# A nanobody against a gammaproteobacterial thioredoxin

The target was a thioredoxin from Gammaproteobacteria, a member of a family known for thiol-disulfide exchange.

Target sequence: MHLVCSHCGAINRSPDDKDISAAKCGKCQEPIYSNSPIDLNDNTFYRYIEKNDLPVIVDFWASWCGPCKAMAPTFEKVASESDSILFAKVNTENAPSVSADAVIRSIPTLIFFHKGREIDRISGGLGEMQLKQWIMQSISKLGE

Starting nanobody: EVQLVESGGGLVQAGGSLRLSCVASGITIKFKTLAWYRQPPGNERDWVATIWQNLTGYADSVKGRFTVSRDNAKNTLYLQMNSLEPEDTATYYCWDLRRGIWGQGTLVTVSS

Predicted complex (target, then binder):
Amino acid sequence: MHLVCSHCGAINRSPDDKDISAAKCGKCQEPIYSNSPIDLNDNTFYRYIEKNDLPVIVDFWASWCGPCKAMAPTFEKVASESDSILFAKVNTENAPSVSADAVIRSIPTLIFFHKGREIDRISGGLGEMQLKQWIMQSISKLGE
Amino acid sequence: EVQLVESGGGLVQAGGSLRLSCVASGITIKFKTLAWYRQPPGNERDWVATIWQNLTGYADSVKGRFTVSRDNAKNTLYLQMNSLEPEDTATYYCWDLRRGIWGQGTLVTVSS
């Protein structure tokens, strides 16, 4: 499978039978996979969403958004407990083009992407169980 | 080579139970996101259950009757099916998210 390095953005081929948490980037030698959500912006978003073979969950947020900040520790925790799914966040204040293209009308908004396609979205602050249930539902749509 | 092989299907009377197994080879299922799907005769595949990390999720039609689990030592995914109904008649498949791999399926027939 192909993975985008979380540090330098280089595209790496990872064997499907290997644990990606141990994989190092062939270009920068840093770990390819991050245990924390990575920040994406107008310059990095499309490569990350389109060139990863794994699903990517993106949290669209802003610094003025109380519910966004309240959900952030939950999003971080779920990311740290996950494999096989990539977690990212987009600050809508600093990524106007991505936010417009994704038609972000309220925040927080979570979007589940796979190979550049939006699979599902949900808006509003979520608790940990609600977040995990939404992820489970989104995963189920990949097998359809 | 990576394979998923389902077994445990068969004919059962309504109200009965079956346990399906999906044995993986060529991969370790620990840490993988795995699911059960079913295809009723003449219909499309429907989601049944997913295991992700230590969490499980179920379709409404099977919630409370079916349980998905895994045994990492045996490299096997299970689906325990209780209180079976004729509408549960289908070919059941296991699925691996990371590779997009399906097993070949095991047929479950529930008679009334």

The site centered on the target's C-terminal helix, from Lys132 to Gly143. Beside it lay Pro55, a stretch from Glu81 to Ile85, and an N-terminal region that included Met1 and a charged loop from Asp16 to Asp19. Residues are numbered sequentially along each chain, not by an antibody scheme.

All structures and binding outcomes here were predicted from models of the complex, and none was measured. Each round mutated the working design, meaning the best design up to that point.

## The helix face and CDR3

Round 1 put valine in place of the binder's Trp52 and leucine in place of Trp95. Trp52 had lain against target Ile85, Lys132, Ile135, Met136 and Ile139, and Trp95 against Leu142 and Gly143. The predicted interface was worse than the working design's, and no reliable pose emerged. The smaller side chains probably left hydrophobic surface uncovered, though the loss could not be assigned to either one.

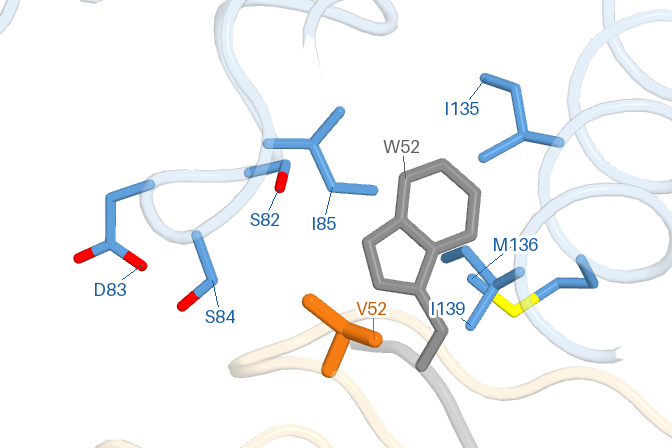
Valine (orange, new) in place of Trp52 (gray, old), with target residues in blue, including Ile85, Ile135, Met136 and Ile139. These views use one predicted model apiece and draw its polar contacts as dashes; some don't hold up in repeat predictions, and the text doesn't count them.

Round 2 tried aspartate in place of Leu55, which had touched target Lys132, and lysine in place of Leu97, which had rested on Pro55 and Leu142. Modeled binding dropped sharply, and the binder could not be placed with confidence. A charge among Leu97's nonpolar neighbors was a plausible cause, but the aspartate may have contributed.

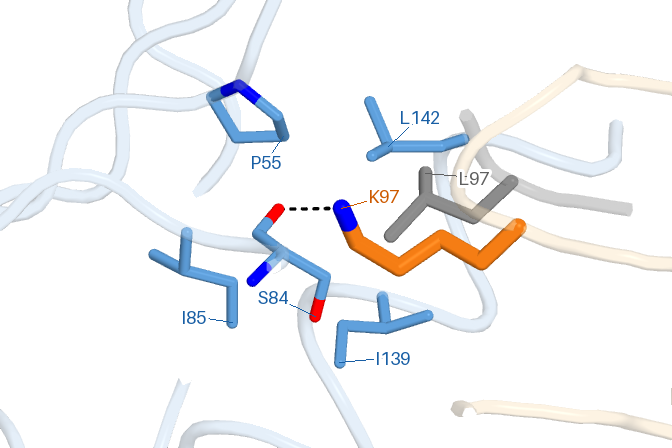
Lysine in place of Leu97, near target Pro55, Ile139 and Leu142.

Round 3 put proline in place of Leu97 and lysine in place of Arg98, which had contacted target Met1 and hydrogen-bonded to the Lys18 backbone. Predicted binding was much weaker, again without a dependable pose. Proline restricts the backbone and has little reach, so it may have both distorted CDR3 and vacated the leucine's spot.

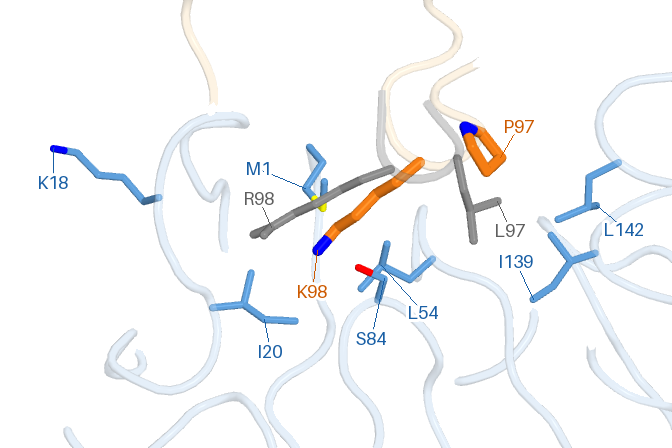
Proline in place of Leu97 and lysine in place of Arg98, laid onto the earlier pose near target Met1, Lys18 and Leu142.

Round 4 put leucine in place of Phe31, which had only grazed target Asp83 and Ser84, and isoleucine in place of Leu97, the partner of Pro55 and Leu142. The modeled complex seemed about as tightly bound, so neither mutation was kept. Leu31 stayed marginal, while Ile97 held both contacts and added Ile139, and Arg98 lost its bond to Lys18. A similarly sized aliphatic side chain apparently served at position 97.

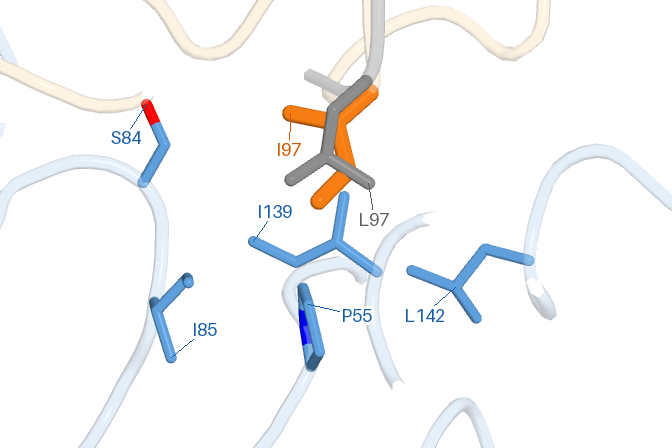
Isoleucine in place of Leu97, near target Pro55, Ile139 and Leu142.

## The loops around the rim

Round 5 put asparagine in place of the binder's Thr28, which had no consistent target contact. The predicted interface was about as good as the working design's, and the mutation was set aside. Asparagine found no partner either, which probably explained the indifference.

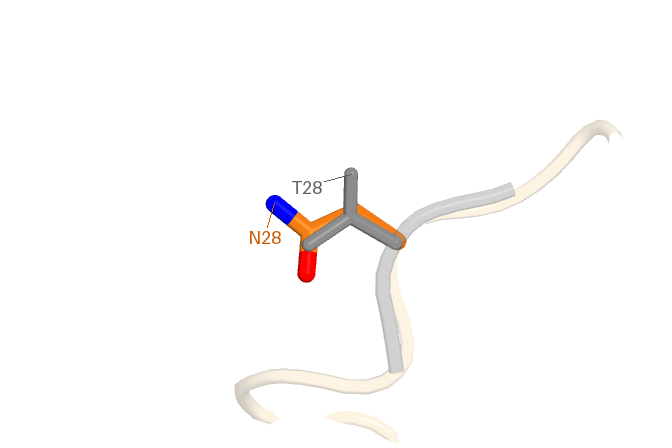
Asparagine in place of Thr28, with the old binder laid onto the new pose and no target residue close enough to draw.

Round 6 tried lysine alone in place of Arg98, the contact for target Met1 and the Lys18 backbone. Modeled binding held steady, and arginine stayed. Lysine, also long and positive, made the same contacts, although Trp52 slipped off Ile139. This pointed to the proline as the likely cause of the loss in round 3.

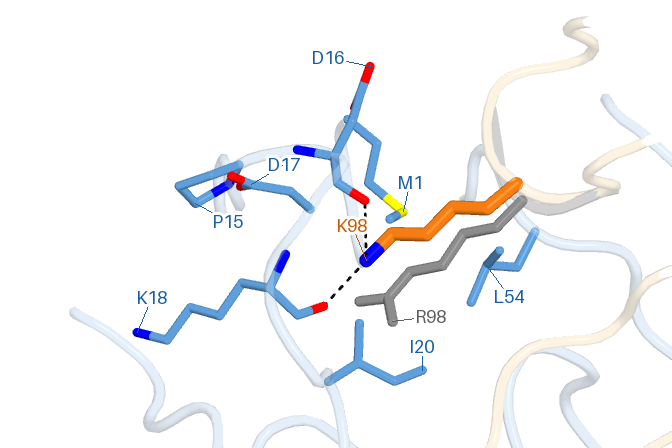
Lysine in place of Arg98, near target Met1, Asp16 and Lys18.

Round 7 put asparagine in place of Arg99, which had formed a salt bridge with target Asp16. Predicted binding was about the same, and the mutation was not adopted. Asn99 merely brushed the N-terminal region, and the pose shifted. The binder's Lys32 gained a salt bridge to Asp83 and Thr33 a hydrogen bond to Ser84, while Tyr37 lost its bond to Ser140 and Trp95 left Leu142. Gains and losses may have canceled.

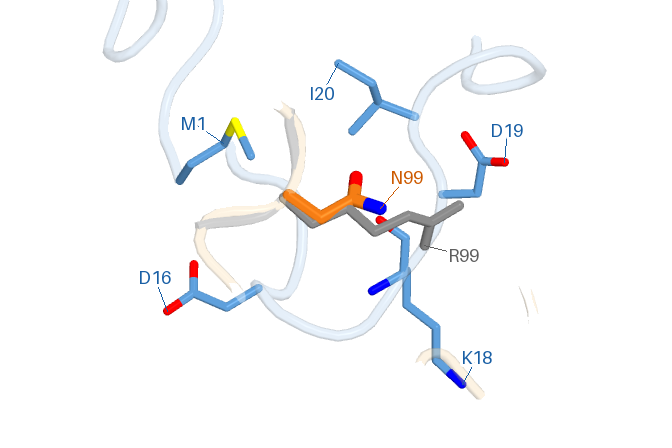
Asparagine in place of Arg99, with the old binder laid onto the new pose near target Met1, Asp16 and Lys18.

Round 8 put tyrosine in place of Phe31, at the edge of target Asp83 and Ser84, and asparagine in place of Gln53, which had hydrogen-bonded to Ser82 and the Glu81 backbone. The modeled complex seemed more tightly bound, and this became the working design. Tyr31 only skimmed Asp83, whereas Asn53 bonded to the backbones of both Glu81 and Asp83. The shorter amide may have fitted this stretch better, but neither mutation was tested alone.

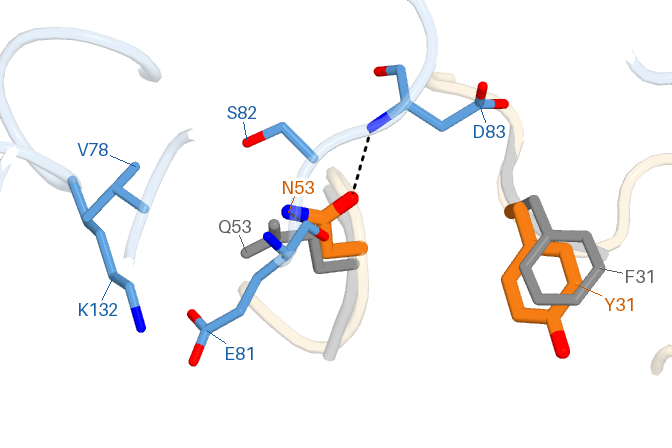
Asparagine in place of Gln53 and tyrosine in place of Phe31, with target Glu81, Ser82 and Asp83.

Round 9 put tyrosine in place of Ile51, a CDR2 residue without lasting target contact. The predicted interface roughly matched the working design's, so isoleucine remained. Tyrosine did not engage the target either, and Asn53 lost its bond to Asp83 at no evident cost.

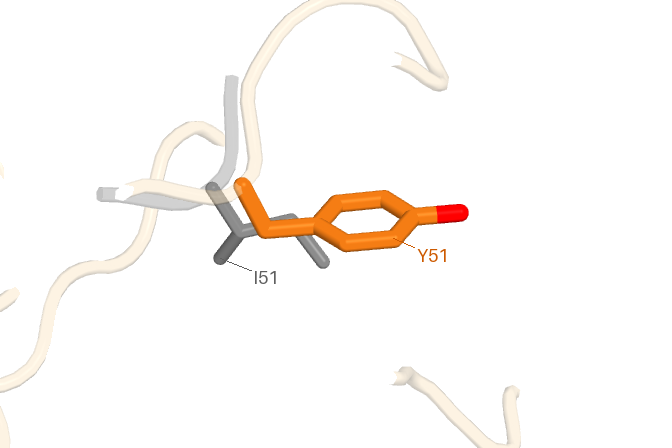
Tyrosine in place of Ile51, with no target residue close enough to draw.

Round 10 tried leucine in place of Tyr31, which had lightly touched target Asp83. Modeled binding rose, and the mutation was carried forward. Leu31 made no stable contact itself, but the binder's Lys32 settled against Asp83 and Asn53 gained a hydrogen bond to Ser82, while Arg99 lost its salt bridge. The benefit was presumably indirect, through how the neighboring loops sat.

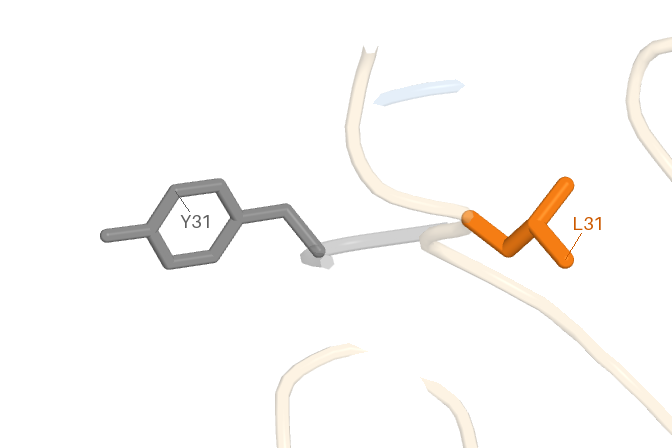
Leucine in place of Tyr31, with the old binder laid onto the new pose and no target residue close enough to draw.

## The patch beside Pro55 and the flanking loops

Round 11 put arginine in place of Leu97, which by then lay against target Pro55, Ser84 and Ile139. Predicted binding was far weaker. Arg97 made only glancing contact with Met1, Ser84 and Leu142, the pose moved, and the binder's Tyr37 lost its hydrogen bonds to the Ser140 and Gly143 backbones. This single mutation suggested that the largely nonpolar patch could not accommodate a long, charged side chain, consistent with round 2.

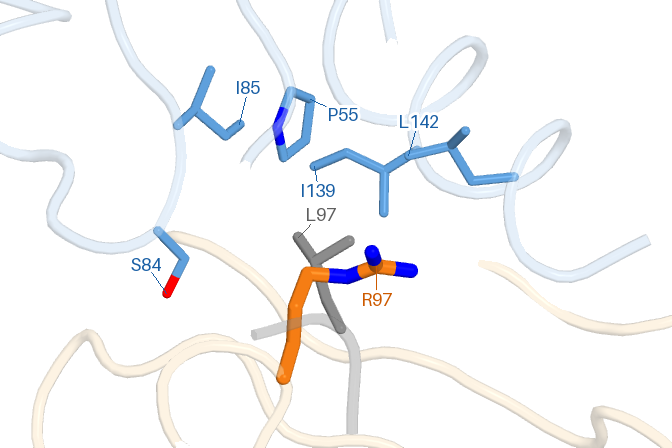
Arginine in place of Leu97, near target Pro55, Ser84, Ile139 and Leu142.

Round 12 put asparagine in place of Gly26, on the fringe of target Asp17. The modeled complex seemed about as tightly bound, and glycine was retained. Asn26 remained just as peripheral, probably too far out to matter, although Asn53 lost its bond to Ser82.

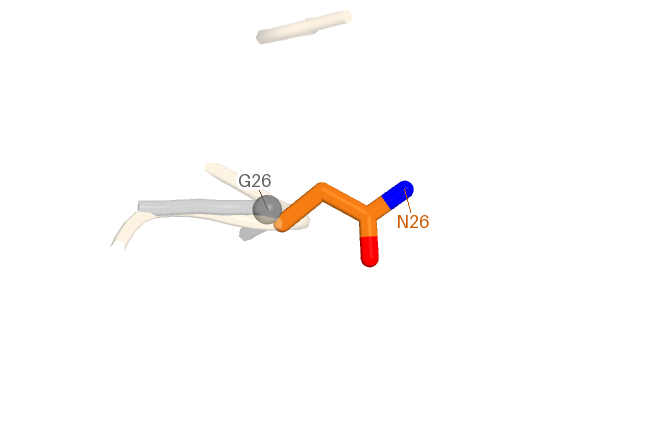
Asparagine in place of Gly26, with no target residue close enough to draw.

Round 13 put asparagine in place of Thr28, which now grazed target Asp17, and tyrosine in place of Leu31, which had no regular partner. The predicted interface was worse than the working design's. Asn28 made no steady contact and Tyr31 skimmed Asp83. Arg99 regained its salt bridge, but the Lys32 and Asn53 contacts from round 10 disappeared. Since Asn28 had been neutral earlier, the loss probably came from undoing that round.

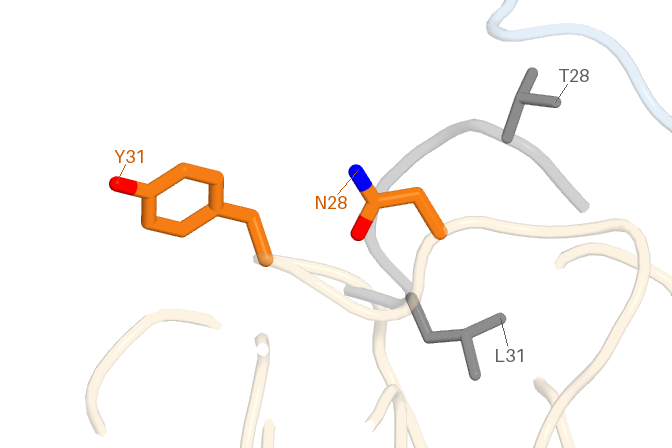
Asparagine in place of Thr28 and tyrosine in place of Leu31, with the old binder laid onto the new pose and no target residue close enough to draw.

Round 14 tried arginine in place of Trp95, which had covered target Leu142, and valine in place of Leu97, the contact for Pro55, Ser84 and Ile139. Modeled binding fell steeply, and no trustworthy pose was found. A charge against the helix end, a side chain too short for the patch, or both could have been responsible.

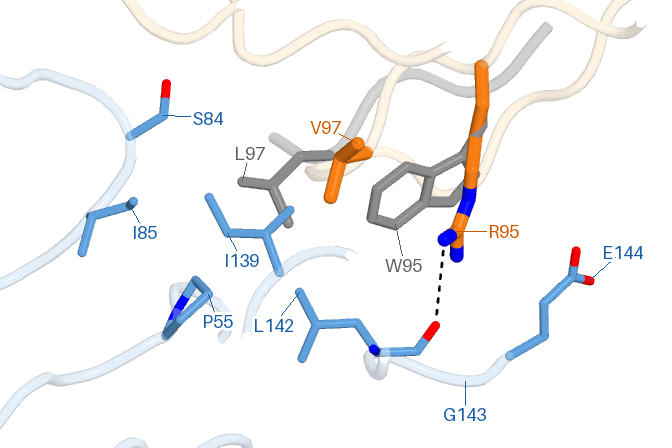
Arginine in place of Trp95 and valine in place of Leu97, near target Pro55, Ile139, Leu142 and Gly143.

Round 15 put phenylalanine in place of Ile29, which had touched target Asp19, and tyrosine in place of Trp52, which had spanned Ile85 and the helix. Predicted binding was weaker. Phe29 reached Lys18 as well as Asp19. Tyr52 kept most of the hydrophobic contacts and added Ser82 but lost Lys132, and Asn53 let go of Ser82. The smaller ring may have filled the space less well, though the phenylalanine could not be ruled out.

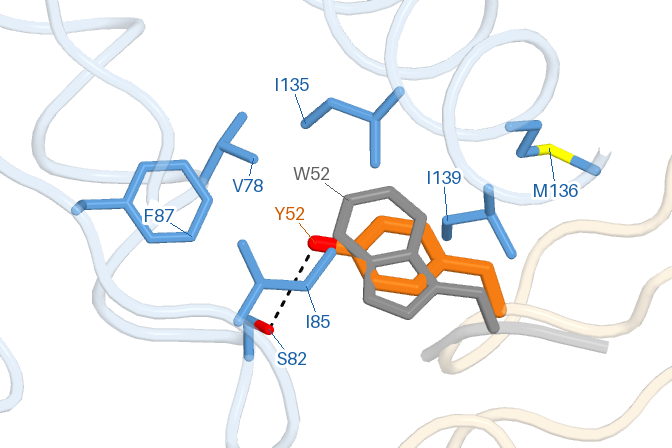
Tyrosine in place of Trp52, near target Ser82, Ile85, Ile135, Met136 and Ile139.

## CDR1 and the acidic loops

Round 16 put tyrosine in place of Leu31, still without a steady partner, and asparagine in place of Lys32, which had rested on target Asp83. The modeled complex seemed more tightly bound, and both mutations entered the working design. Tyr31 now lay against Lys18 and Asp19, and its backbone hydrogen-bonded to Ser84, as did that of Thr33. Asn32 just brushed Ser84, Leu97 regained Leu142, and Arg99 recovered its salt bridge.

This variant differed from the round 8 design only at position 32. Tyrosine had done worse than leucine beside Lys32, so the shorter, neutral asparagine probably let CDR1 settle where the ring could reach the target.

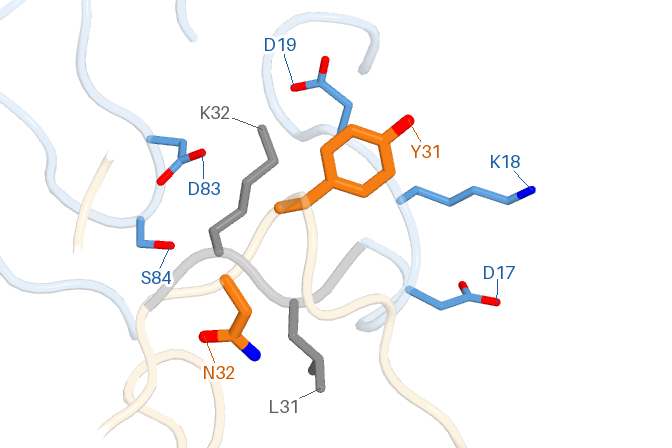
Tyrosine in place of Leu31 and asparagine in place of Lys32, with the old binder laid onto the new pose near target Lys18, Asp19, Asp83 and Ser84.

Round 17 put phenylalanine in place of both Lys30, which had grazed target Asp83, and Leu97, which had contacted Pro55, Ser84, Ile139 and Leu142. The predicted interface was far worse than the working design's. Both new residues kept the same neighbors, but Thr33 lost its bond to Ser84 and Tyr37 its bond to Gly143. The bulkier ring at 97 may have propped the surfaces apart, although position 30 could have shared the blame.

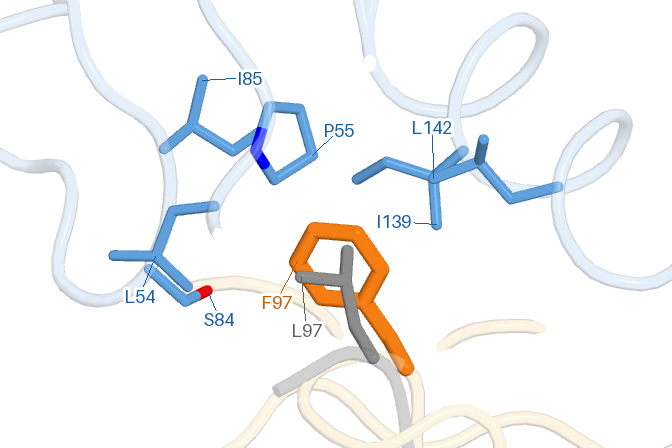
Phenylalanine in place of Leu97, near target Pro55, Ser84, Ile139 and Leu142.

Round 18 tried asparagine alone in place of Lys30, at the margin of target Asp83. Modeled binding dropped. Asn30 touched Asp83 just as lightly, yet Thr33 again lost its bond to Ser84. Direct contacts explained little here. Lysine may have supported the loop's shape or offered a useful charge near the acidic surface.

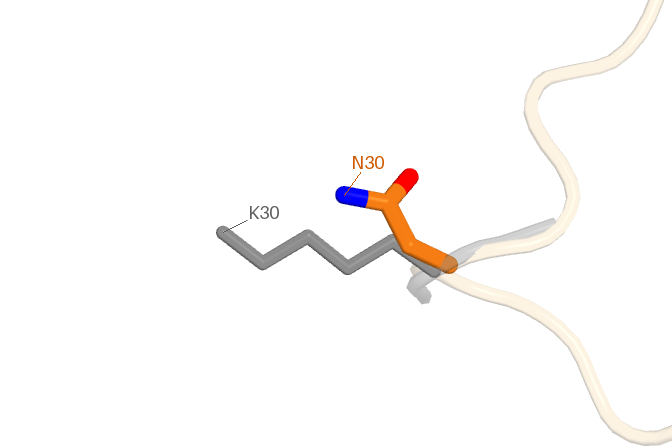
Asparagine in place of Lys30, with no target residue close enough to draw.

## The interface as a whole

The best design was that of round 16, with tyrosine in place of Phe31, asparagine in place of Lys32 and asparagine in place of Gln53. It was predicted to bind far better than the starting nanobody, and its interface was modeled with confidence.

Final nanobody: EVQLVESGGGLVQAGGSLRLSCVASGITIKYNTLAWYRQPPGNERDWVATIWNNLTGYADSVKGRFTVSRDNAKNTLYLQMNSLEPEDTATYYCWDLRRGIWGQGTLVTVSS

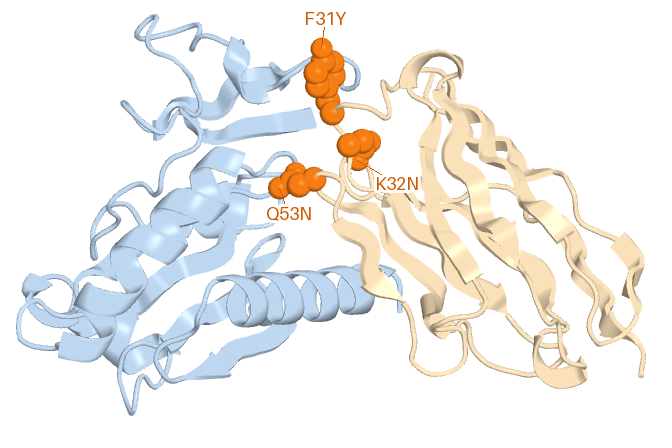
The final complex, with the target in pale blue, the binder in pale orange and the side chains that differed from the start as orange spheres.

The predictions favored a hydrophobic core against the target's C-terminal helix. The binder's Trp52 covered Ile85, Ile135, Met136 and Ile139, Trp95 covered Ile139, Leu142 and Gly143, and the untested Tyr37 hydrogen-bonded to the helix backbone. Position 97 suited a medium aliphatic side chain, leucine or apparently isoleucine, between Pro55 and the helix.

Around that core, the models favored Asn53 bonding to target Glu81 through Asp83, and Tyr31 together with Asn32, an arrangement that linked the Lys18 loop to Ser84. Lysine was preferred at binder position 30, and either arginine or lysine served at 98. Arg99's salt bridge appeared dispensable, and mutations at 26, 28 and 51 offered no predicted gain.

The predictions argued most clearly against a positive charge or proline at 97. They also disfavored valine or phenylalanine there and replacement of either core tryptophan, though those mutations were only seen alongside others.